The target is an anti-sigma factor antagonist from Bacteroidota, with this sequence: MINVEKIDDVLIVSIGAHHNKLHSAISQQFKQEVSMLFDQKDLKMVLSLAGIEYIDSSGFGSLLSILRVAKNNSSQLKLCCISKEVMELVKLLQLHSVFDIRSDVDECLKGFK

The starting design, a 90-residue minibinder, has this sequence: SNPLVEQLGYTEEEEDELIEKQELVFDLVESKTAKIASQLTPKEIFQLLIGTVAIVNYAVVAKKLTDEEIEKLVNKVLPIVLPKVLKENQ

Predicted complex (target, then binder):
């Protein structure tokens, strides 16, 4: 259900093109698949939410769990391509305080040095 | 990198603790909402979850709370949000 691409030493993870919602039906599988990618320390990951128009509470919980896994694995996680509607929820829920959010993949890549 | 470290001078341990506390808030609110979910529409369930988490996470970001304090706060906030959600959907 996820697509994984590698650019230099950075993993670019996106959700399959036919999914426009990160909700309870798929959030556990999504969390498991992304978390399994942290199989070594010092990874750099970009998670693109392009095409995602809706995230519910379990979806946001899954994103936090992925961030915790990345941190426990001494790895970096950046999010990007967040729609206006989802970004308003991110801000309302105070999640912008813990996630490194950039406009797109290129801006995320620039943030890794 | 992480906005809390860059903007507020949080240590890595403080940031990790905040992430864990925010995750706990989501878990608690989902669990407690599930107990009354049969009485609510899907829209009301979503609004209750989001509204409750928003208020509690604001407090969690503003000050360090124990797990016990977070649960007490969820228990206090959720019944305040619920009637507002029900009124909004009349």
């Amino acid at each position: 259900m996820i697509n994984v691409e590698k650019i230099d030493d950075v993993l670019i993870v996106s959700i399959g093109a036919h999914h426009n919602k990160l909700h309870s039906a798929i959030s556990q599988q999504f969390k498991q698949e992304v978390s399994m990618l942290f199989d070594q320390k010092d990874l750099k990951m970009v998670l693109s939410l392009a095409g995602i128009e809706y995230i519910d509470s379990s979806g946001f919980g899954s994103l936090l769990s992925i961030l915790r896994v990345a941190k426990n694995n001494s790895s970096q996680l950046k999010l990007c391509c967040i729609s206006k509607e989802v970004m308003e929820l991110v801000k309302l829920l105070q999640l912008h305080s813990v996630f490194d959010i950039r406009s797109d993949v290129d801006e995320c890549l620039k943030g890794f040095k | 990198s992480n906005p809390l470290v860059e903007q507020l001078g949080y240590t890595e341990e403080e940031e990790d603790e905040l992430i864990e506390k925010q995750e706990l808030v989501f878990d608690l609110v989902e669990s407690k909402t599930a107990k009354i979910a049969s009485q609510l529409t899907p829209k009301e369930i979503f609004q209750l979850l989001i509204g409750t988490v928003a208020i509690v996470n604001y407090a969690v970001v503003a000050k360090k709370l124990t797990d016990e304090e977070i649960e007490k706060l969820v228990n206090k906030v959720l019944p305040i949000v619920l009637p507002k959600v029900l009124k909004e959907n009349q």

The site is mostly helical. Target Phe60, Leu64, Leu93, Leu95 and Val98 offer a hydrophobic surface, accompanied by polar target Ser57, Gln94 and Ser97 and positively charged target Arg68 and Lys71. The binder meets it with helices 2 and 3 and its N-terminal segment. All structures here are computed, and every effect on binding is inferred from them rather than measured.

Each design is made from, and compared with, the baseline, meaning the best design so far. Substitutions are always in the binder, and target residues are marked as such.

Is predicted binding lost with Q22V and A54V? Gln22, in helix 2, hydrogen-bonds to the backbone of target Gln94, and Ala54, in helix 3, rests against target Leu92.

Result: Yes, predicted binding declines sharply, and the binder can no longer be placed reliably. Valine's side chain cannot make the hydrogen bond at position 22 and may crowd position 54, but the two effects cannot be separated.

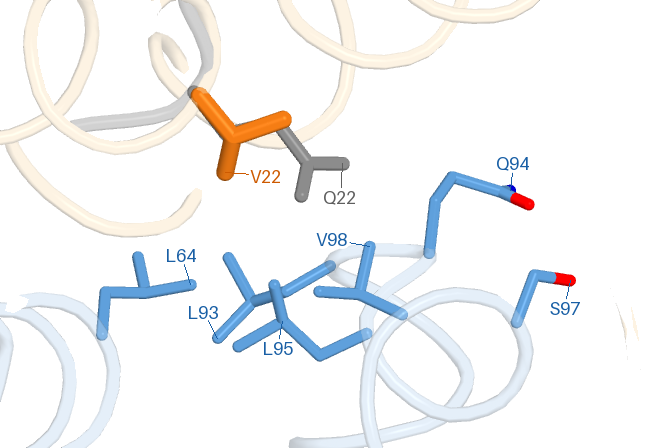
Q22V is shown with the old side chain in gray, the new one in orange, and target residues, including Leu64, Gln94 and Val98, in blue. In every panel, a dashed line is a polar contact in that particular model; the text follows the consensus of the predictions, so the two can differ.

True or false: with L49E, the binder is no longer predicted to bind as well as the baseline. Leu49, in helix 3, lies against target Ser57.

Result: False; it is predicted to bind far better, and this design becomes the baseline. Glu49 still touches target Ser57, while contacts shift elsewhere, including a new hydrogen bond from Asn2 to the backbone of target Phe99. A polar side chain probably suits the serine's surroundings better than leucine does.

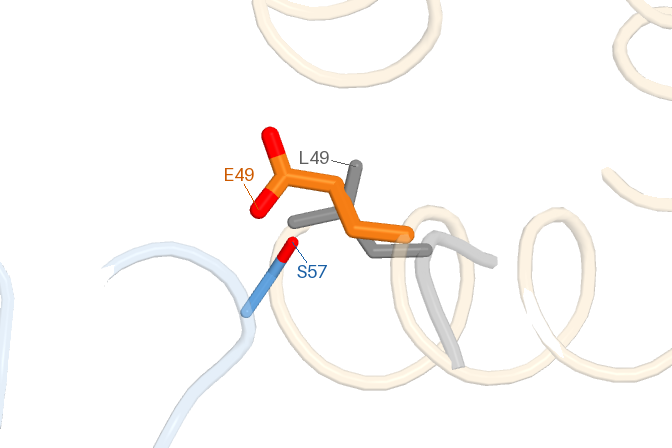
L49E is shown beside target Ser57.

Is the binder predicted to bind better with E23D and F26S? In helix 2, Glu23 hydrogen-bonds to target Ser65 and forms a salt bridge with target Arg68. Phe26 nestles among target Ser57, Phe60, Gly61, Leu64, Leu93 and Leu95.

Result: No, predicted binding is far worse, with no dependable arrangement of the complex. Serine probably leaves the ring's hydrophobic pocket empty, although aspartate's shorter reach may also contribute.

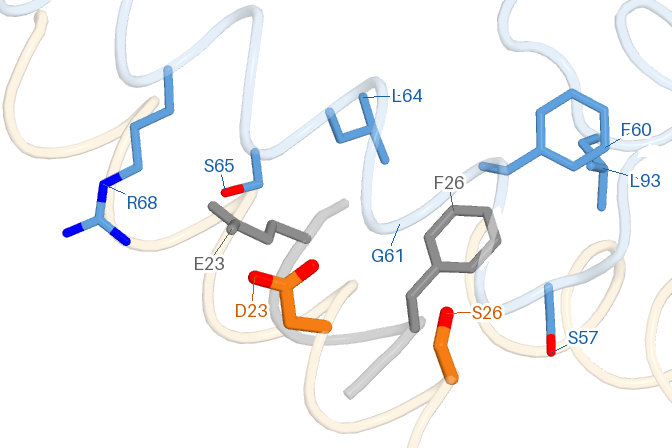
F26S and E23D are shown with target Phe60, Leu64, Ser65 and Arg68.

Is predicted binding lost with I19N and F26Y? Ile19, in helix 2, contacts target Leu67, Arg68, Lys71 and Val98, while Phe26 occupies the pocket around target Phe60.

Result: Yes, predicted binding falls steeply, and the binder's position becomes uncertain. Both substitutions put polar groups where hydrocarbon sat, and burying an amide or hydroxyl without a partner is costly. Either could be responsible.

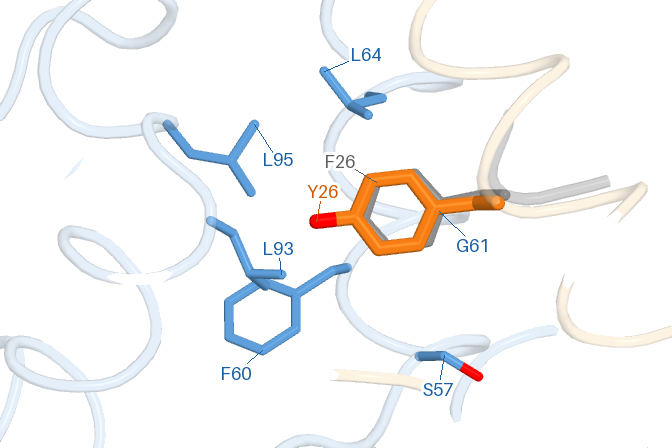
F26Y is shown among target Phe60, Gly61, Leu64 and Leu95.

True or false: with V5F and E23Q, predicted binding falls short of the baseline. Val5, in helix 1, touches target Ser97, and Glu23 pairs with target Ser65 and Arg68.

Result: False; the binder is predicted to bind about as well, and the baseline stays. Phe5 reaches target Ser97 and Val98. Gln23 contacts target Leu64 and Arg68 and hydrogen-bonds to the backbone of target Ser65. Glu20 takes over the salt bridge to target Arg68, which may offset the lost charge.

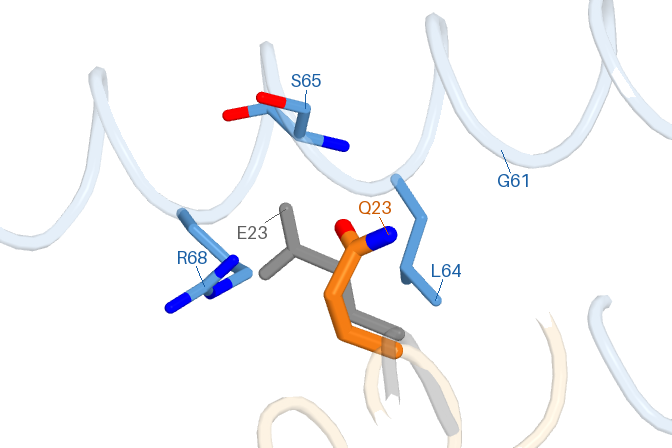
E23Q is shown with target Leu64, Ser65 and Arg68.

Is the binder expected to bind better with K63Y? Lys63 lies in a loop and has no lasting contact with the target.

Result: No, predicted binding is about the same, and Lys63 stays. Tyrosine finds no steady partner either, which probably explains the outcome. Asn2 loses its contacts with target Phe99 at no evident cost.

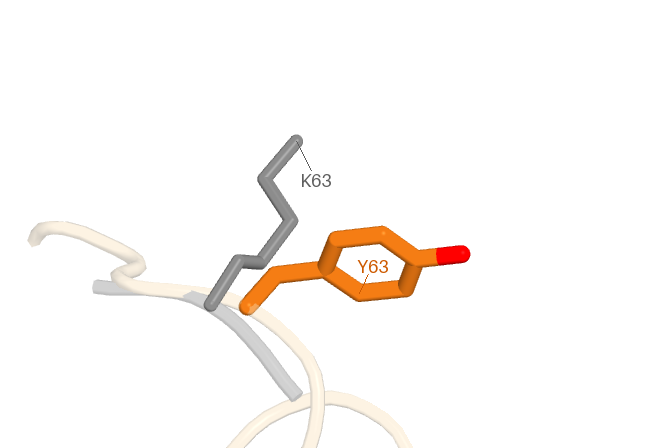
K63Y is shown with no target residue close enough to draw.

Is predicted binding lost with E15L and Y58K? Glu15, in helix 2, forms a salt bridge with target Lys71, and Tyr58, in helix 3, leans on target Gln94.

Result: No, predicted binding improves, and both substitutions enter the baseline. Leu15 lies against target Lys71 and Val98, while Lys58 only grazes target Gln94. Leu4 gains contact with target Val98, and Asn2 lets go of target Phe99. Glutamate may be a poor neighbor for the hydrophobic target Val98, though this design isolates neither substitution.

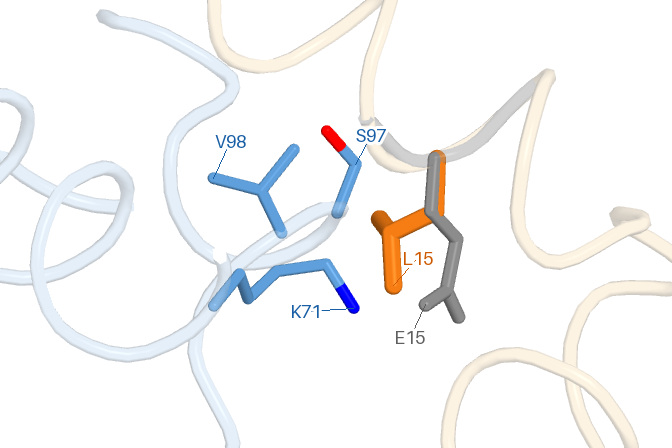
E15L is shown with target Lys71, Ser97 and Val98.

True or false: with V5Y and Q22Y, the binder is no longer expected to match the baseline. Val5 now has no steady target contact, while Gln22 touches target Leu64 and hydrogen-bonds to the backbone of target Gln94.

Result: False; it is predicted to bind better, and both tyrosines are carried forward. Tyr5 covers target Ser97 and Val98. Tyr22 keeps glutamine's contacts, adds packing against target Gln94, Leu95 and Val98, and hydrogen-bonds to target Ser97. Fuller coverage of this stretch may explain the gain, but each ring's share is unknown.

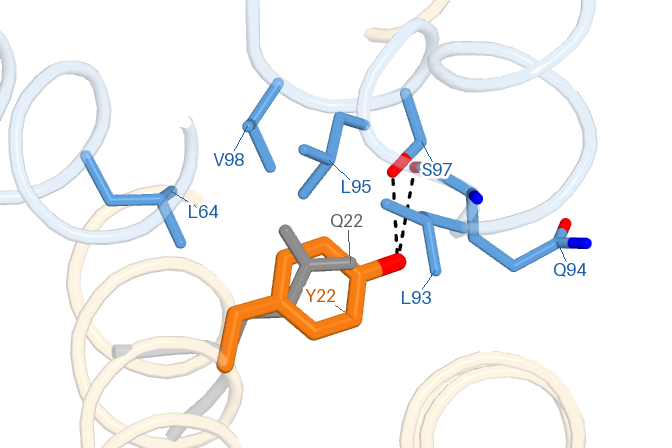
Q22Y is shown with target Leu64, Gln94, Leu95, Ser97 and Val98.

Does predicted binding improve with Y22Q and E30I? Tyr22 spans target Leu64, Gln94, Leu95, Ser97 and Val98. Glu30, in helix 2, hydrogen-bonds to target Ser57 and the backbone of target Ser58.

Result: No, the prediction is about the same, and the baseline stands. Gln22 packs less widely but hydrogen-bonds to target Ser97 and the backbone of target Gln94. Ile30 touches target Ser57 without hydrogen bonds. Neither the ring at position 22 nor the carboxylate at position 30 appears essential.

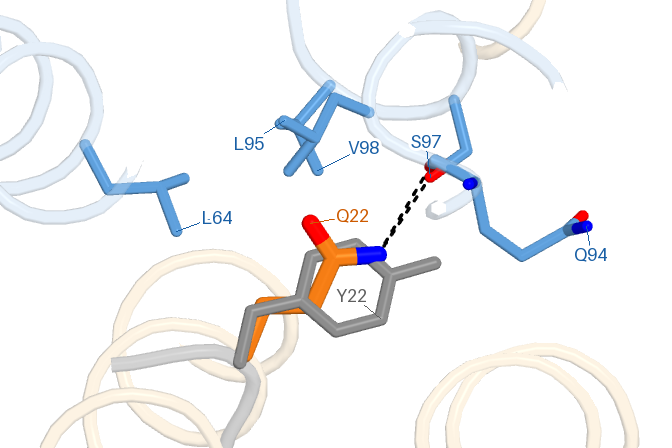
Y22Q is shown with target Leu64, Gln94 and Ser97.

Is predicted binding lost with K58T? In the current baseline, Lys58 rests against target Gln94.

Result: No, predicted binding is preserved, and Lys58 stays. Thr58 hydrogen-bonds to target Gln94, perhaps gaining little because such a bond replaces one with water.

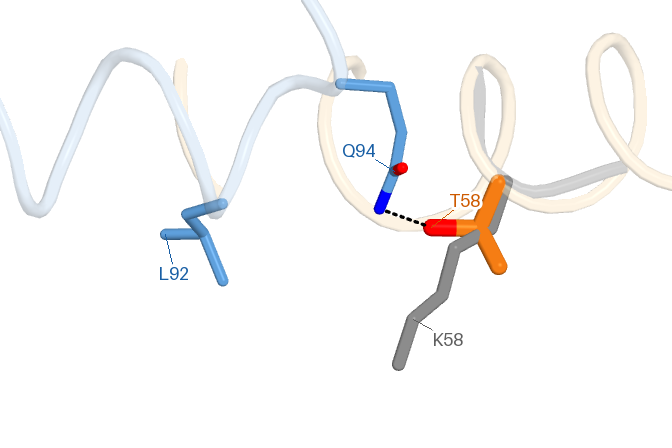
K58T is shown with target Leu92 and Gln94.

True or false: with L15R and E23Q, the binder is predicted to bind less well than the baseline. Leu15 contacts target Lys71 and Val98, while Glu23 touches target Leu64 and forms a salt bridge with target Arg68.

Result: False; predicted binding is about as good, and the baseline is unchanged. Arg15 brings a like charge near target Lys71, but touches target Val98 and hydrogen-bonds to its backbone. Gln23 bonds to the backbone of target Ser65, Glu20 again pairs with target Arg68, and the backbone of Ser1 bonds to target Arg102. These gains may balance the repulsion and the lost salt bridge.

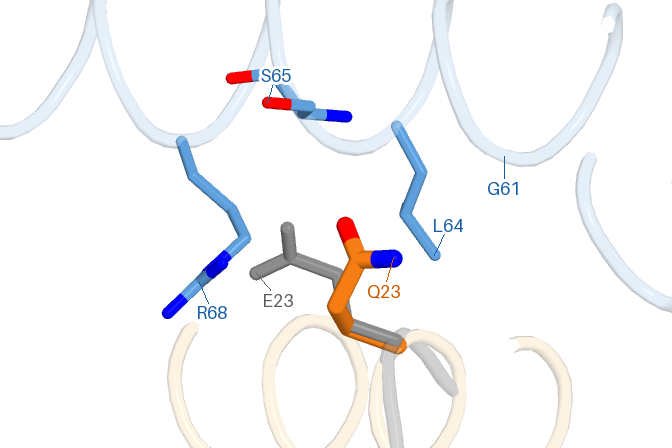
E23Q is shown near target Gly61, Leu64, Ser65 and Arg68.

Is the binder predicted to bind better with F46S and N57L? In helix 3, Phe46 lies against target Tyr54 and Asp56, while Asn57 touches target Gln94 and hydrogen-bonds to the backbone of target Leu93.

Result: No, predicted binding is worse, and neither substitution is kept. Ser46 hydrogen-bonds to target Tyr54 but lacks the ring's packing, and Leu57 retains only the contact with target Gln94. Tyr22 and Glu30 also lose hydrogen bonds to target Ser97 and Ser57, respectively. The decline could reflect the missing ring, the missing amide or both.

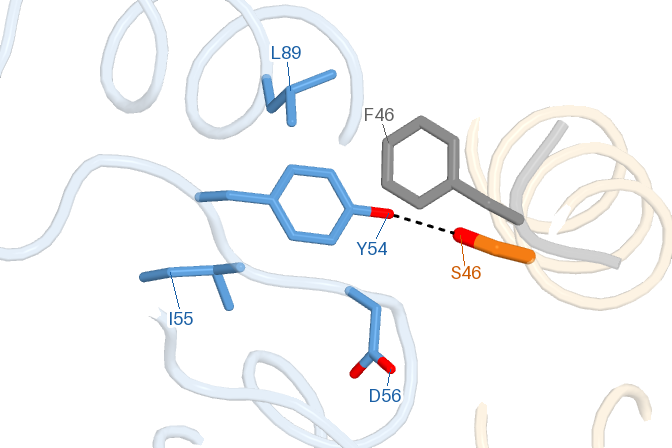
F46S is shown with target Tyr54, Ile55, Asp56 and Leu89.

Is predicted binding lost with E30K? Glu30 accepts hydrogen bonds from target Ser57 and the backbone of target Ser58.

Result: No, predicted binding holds, and Glu30 stays. Lys30 hydrogen-bonds to target Ser58 instead. Serine is uncharged and can donate or accept hydrogen bonds, which may be why either charge is tolerated.

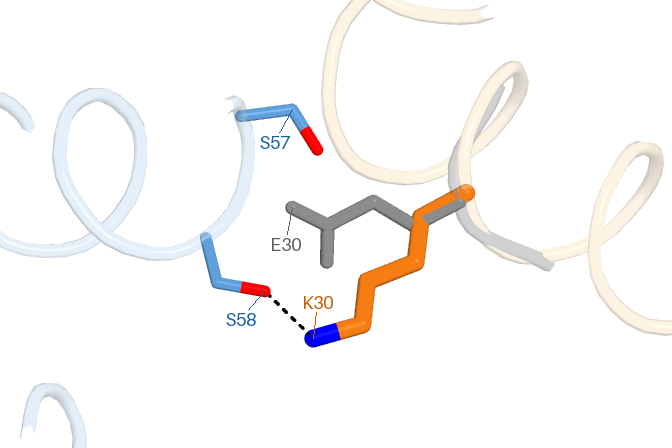
E30K is shown with target Ser57 and Ser58.

True or false: with K58Y, modelled binding no longer matches the baseline. The substitution restores the starting residue where Lys58 touches target Gln94.

Result: False; modelled binding is about equal, and the baseline keeps Lys58. Tyr58 merely brushes target Gln94. This suggests that the earlier gain from E15L and Y58K comes mainly from position 15.

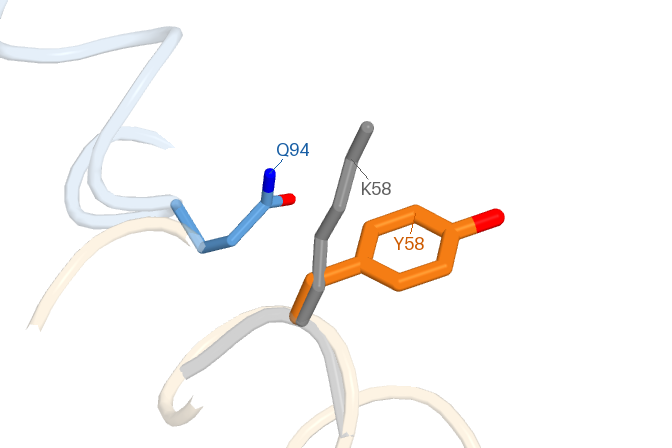
K58Y is shown beside target Gln94.

Does computed binding improve with Y5F and Y22M? Tyr5 covers target Ser97 and Val98. Tyr22 contacts target Leu64, Gln94, Leu95 and Val98, with hydrogen bonds to target Ser97 and the backbone of target Gln94.

Result: No, computed binding is about the same, and both tyrosines remain. Phe5 keeps the same contacts, so the hydroxyl there seems dispensable. Met22 touches target Gln94 and Val98 without hydrogen bonds, suggesting that a long, flexible side chain can manage through packing alone.

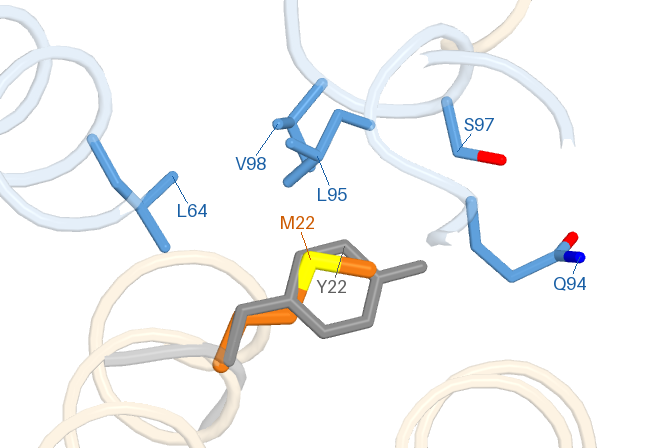
Y22M is shown with target Leu64, Gln94, Ser97 and Val98.

Is predicted binding lost with D67E? Asp67, in helix 4, makes no persistent contact with the target.

Result: No, predicted binding is preserved, and Asp67 stays. Glu67 also lacks a steady target partner and carries the same charge, so the interface probably sees little difference.

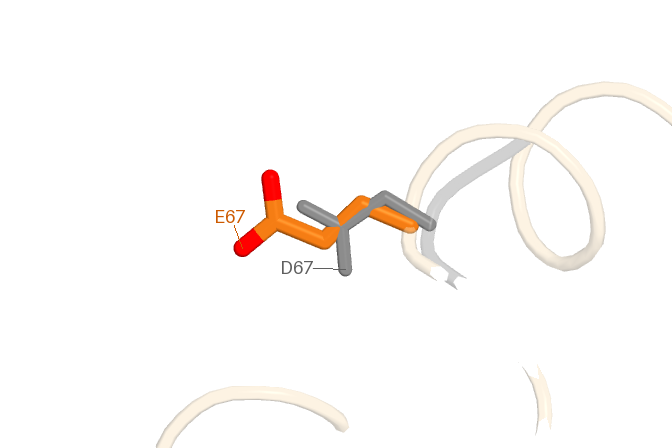
D67E is shown with no target residue near enough to include.

True or false: with Y10F and V61L, the binder is expected to bind less well than the baseline. Tyr10, in a loop, skims target Ser97, and Val61, in helix 3, only just reaches target Gln94.

Result: False; it is expected to bind about as well, and the baseline stands. Phe10 has no steady contact, while Leu61 settles against target Gln94 and Ser97. These positions may be too peripheral for the extra packing to matter.

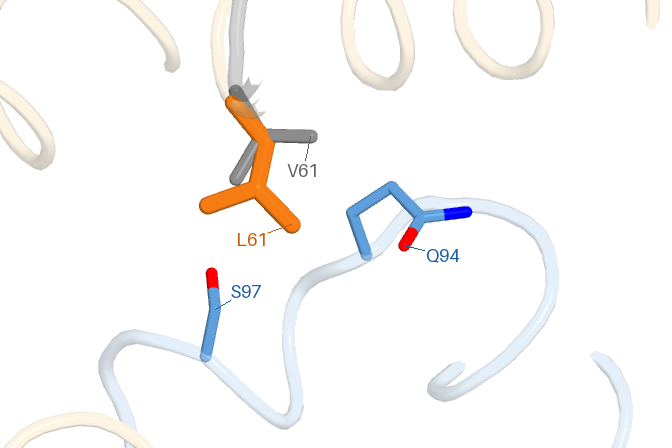
V61L is shown with target Gln94 and Ser97.

Is the binder predicted to bind better with D16A and E49N? Asp16, in helix 2, forms a salt bridge with target Lys71, and Glu49 touches target Ser57.

Result: No, predicted binding is about the same, and neither substitution is kept. Ala16 gives up the salt bridge, while Asn49 touches and hydrogen-bonds to target Ser57. This fits a preference for polarity rather than negative charge at position 49, although the two substitutions could offset each other.

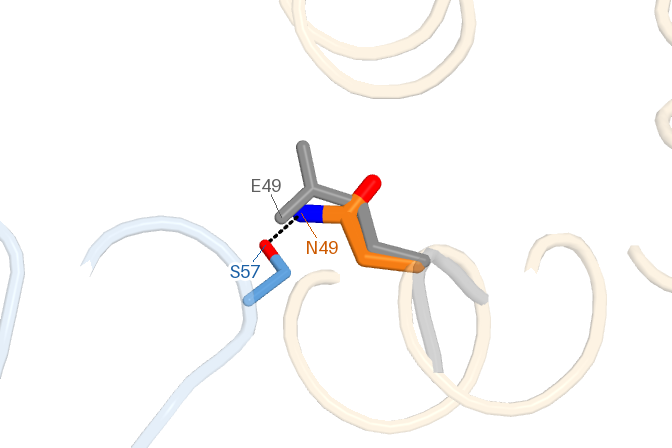
E49N is shown beside target Ser57.

The best design overall carries V5Y, E15L, Q22Y, L49E and Y58K. Its interface is modelled with confidence, and it is predicted to bind far better than the start. Its sequence is: SNPLYEQLGYTEEELDELIEKYELVFDLVESKTAKIASQLTPKEIFQLEIGTVAIVNKAVVAKKLTDEEIEKLVNKVLPIVLPKVLKENQ

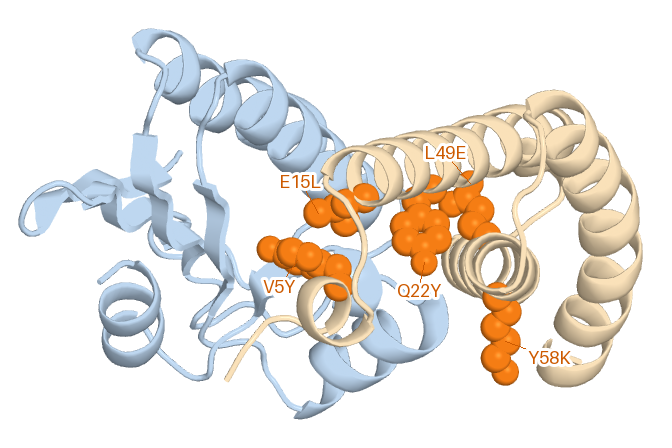
The whole final complex is shown with the target in pale blue, the binder in pale orange, and side chains that differ from the start as orange spheres.

The predictions favor a binder with a hydrophobic center: Phe26 in the pocket around target Phe60, Gly61 and Leu64, and Ile19 against target Leu67 and Val98. Ile50, Val53 and the small Ala54 cover target Leu92 and Leu93. They also favor keeping the ring of Phe46 on target Tyr54 and the amide of Asn57 at the backbone of target Leu93. The support for these positions comes from paired substitutions or, for Ile50 and Val53, from contacts alone.

Around that center, the clearest preference is for a polar residue at position 49, beside target Ser57. Near target Ser97 and Val98, the predictions favor leucine over glutamate at position 15, with arginine also tolerated, and an aromatic ring at position 5 combined with tyrosine, glutamine or methionine at position 22. Position 23 accepts glutamate or glutamine, while positions 30 and 58 accept varied chemistry.

The changes to avoid are a return to leucine at position 49 and the pairs that lower predicted binding: valines at positions 22 and 54, a smaller or more polar residue at position 26 together with Asp23 or Asn19, and Ser46 with Leu57. An added hydrogen bond or contact at the rim is, by itself, little reason to expect tighter binding.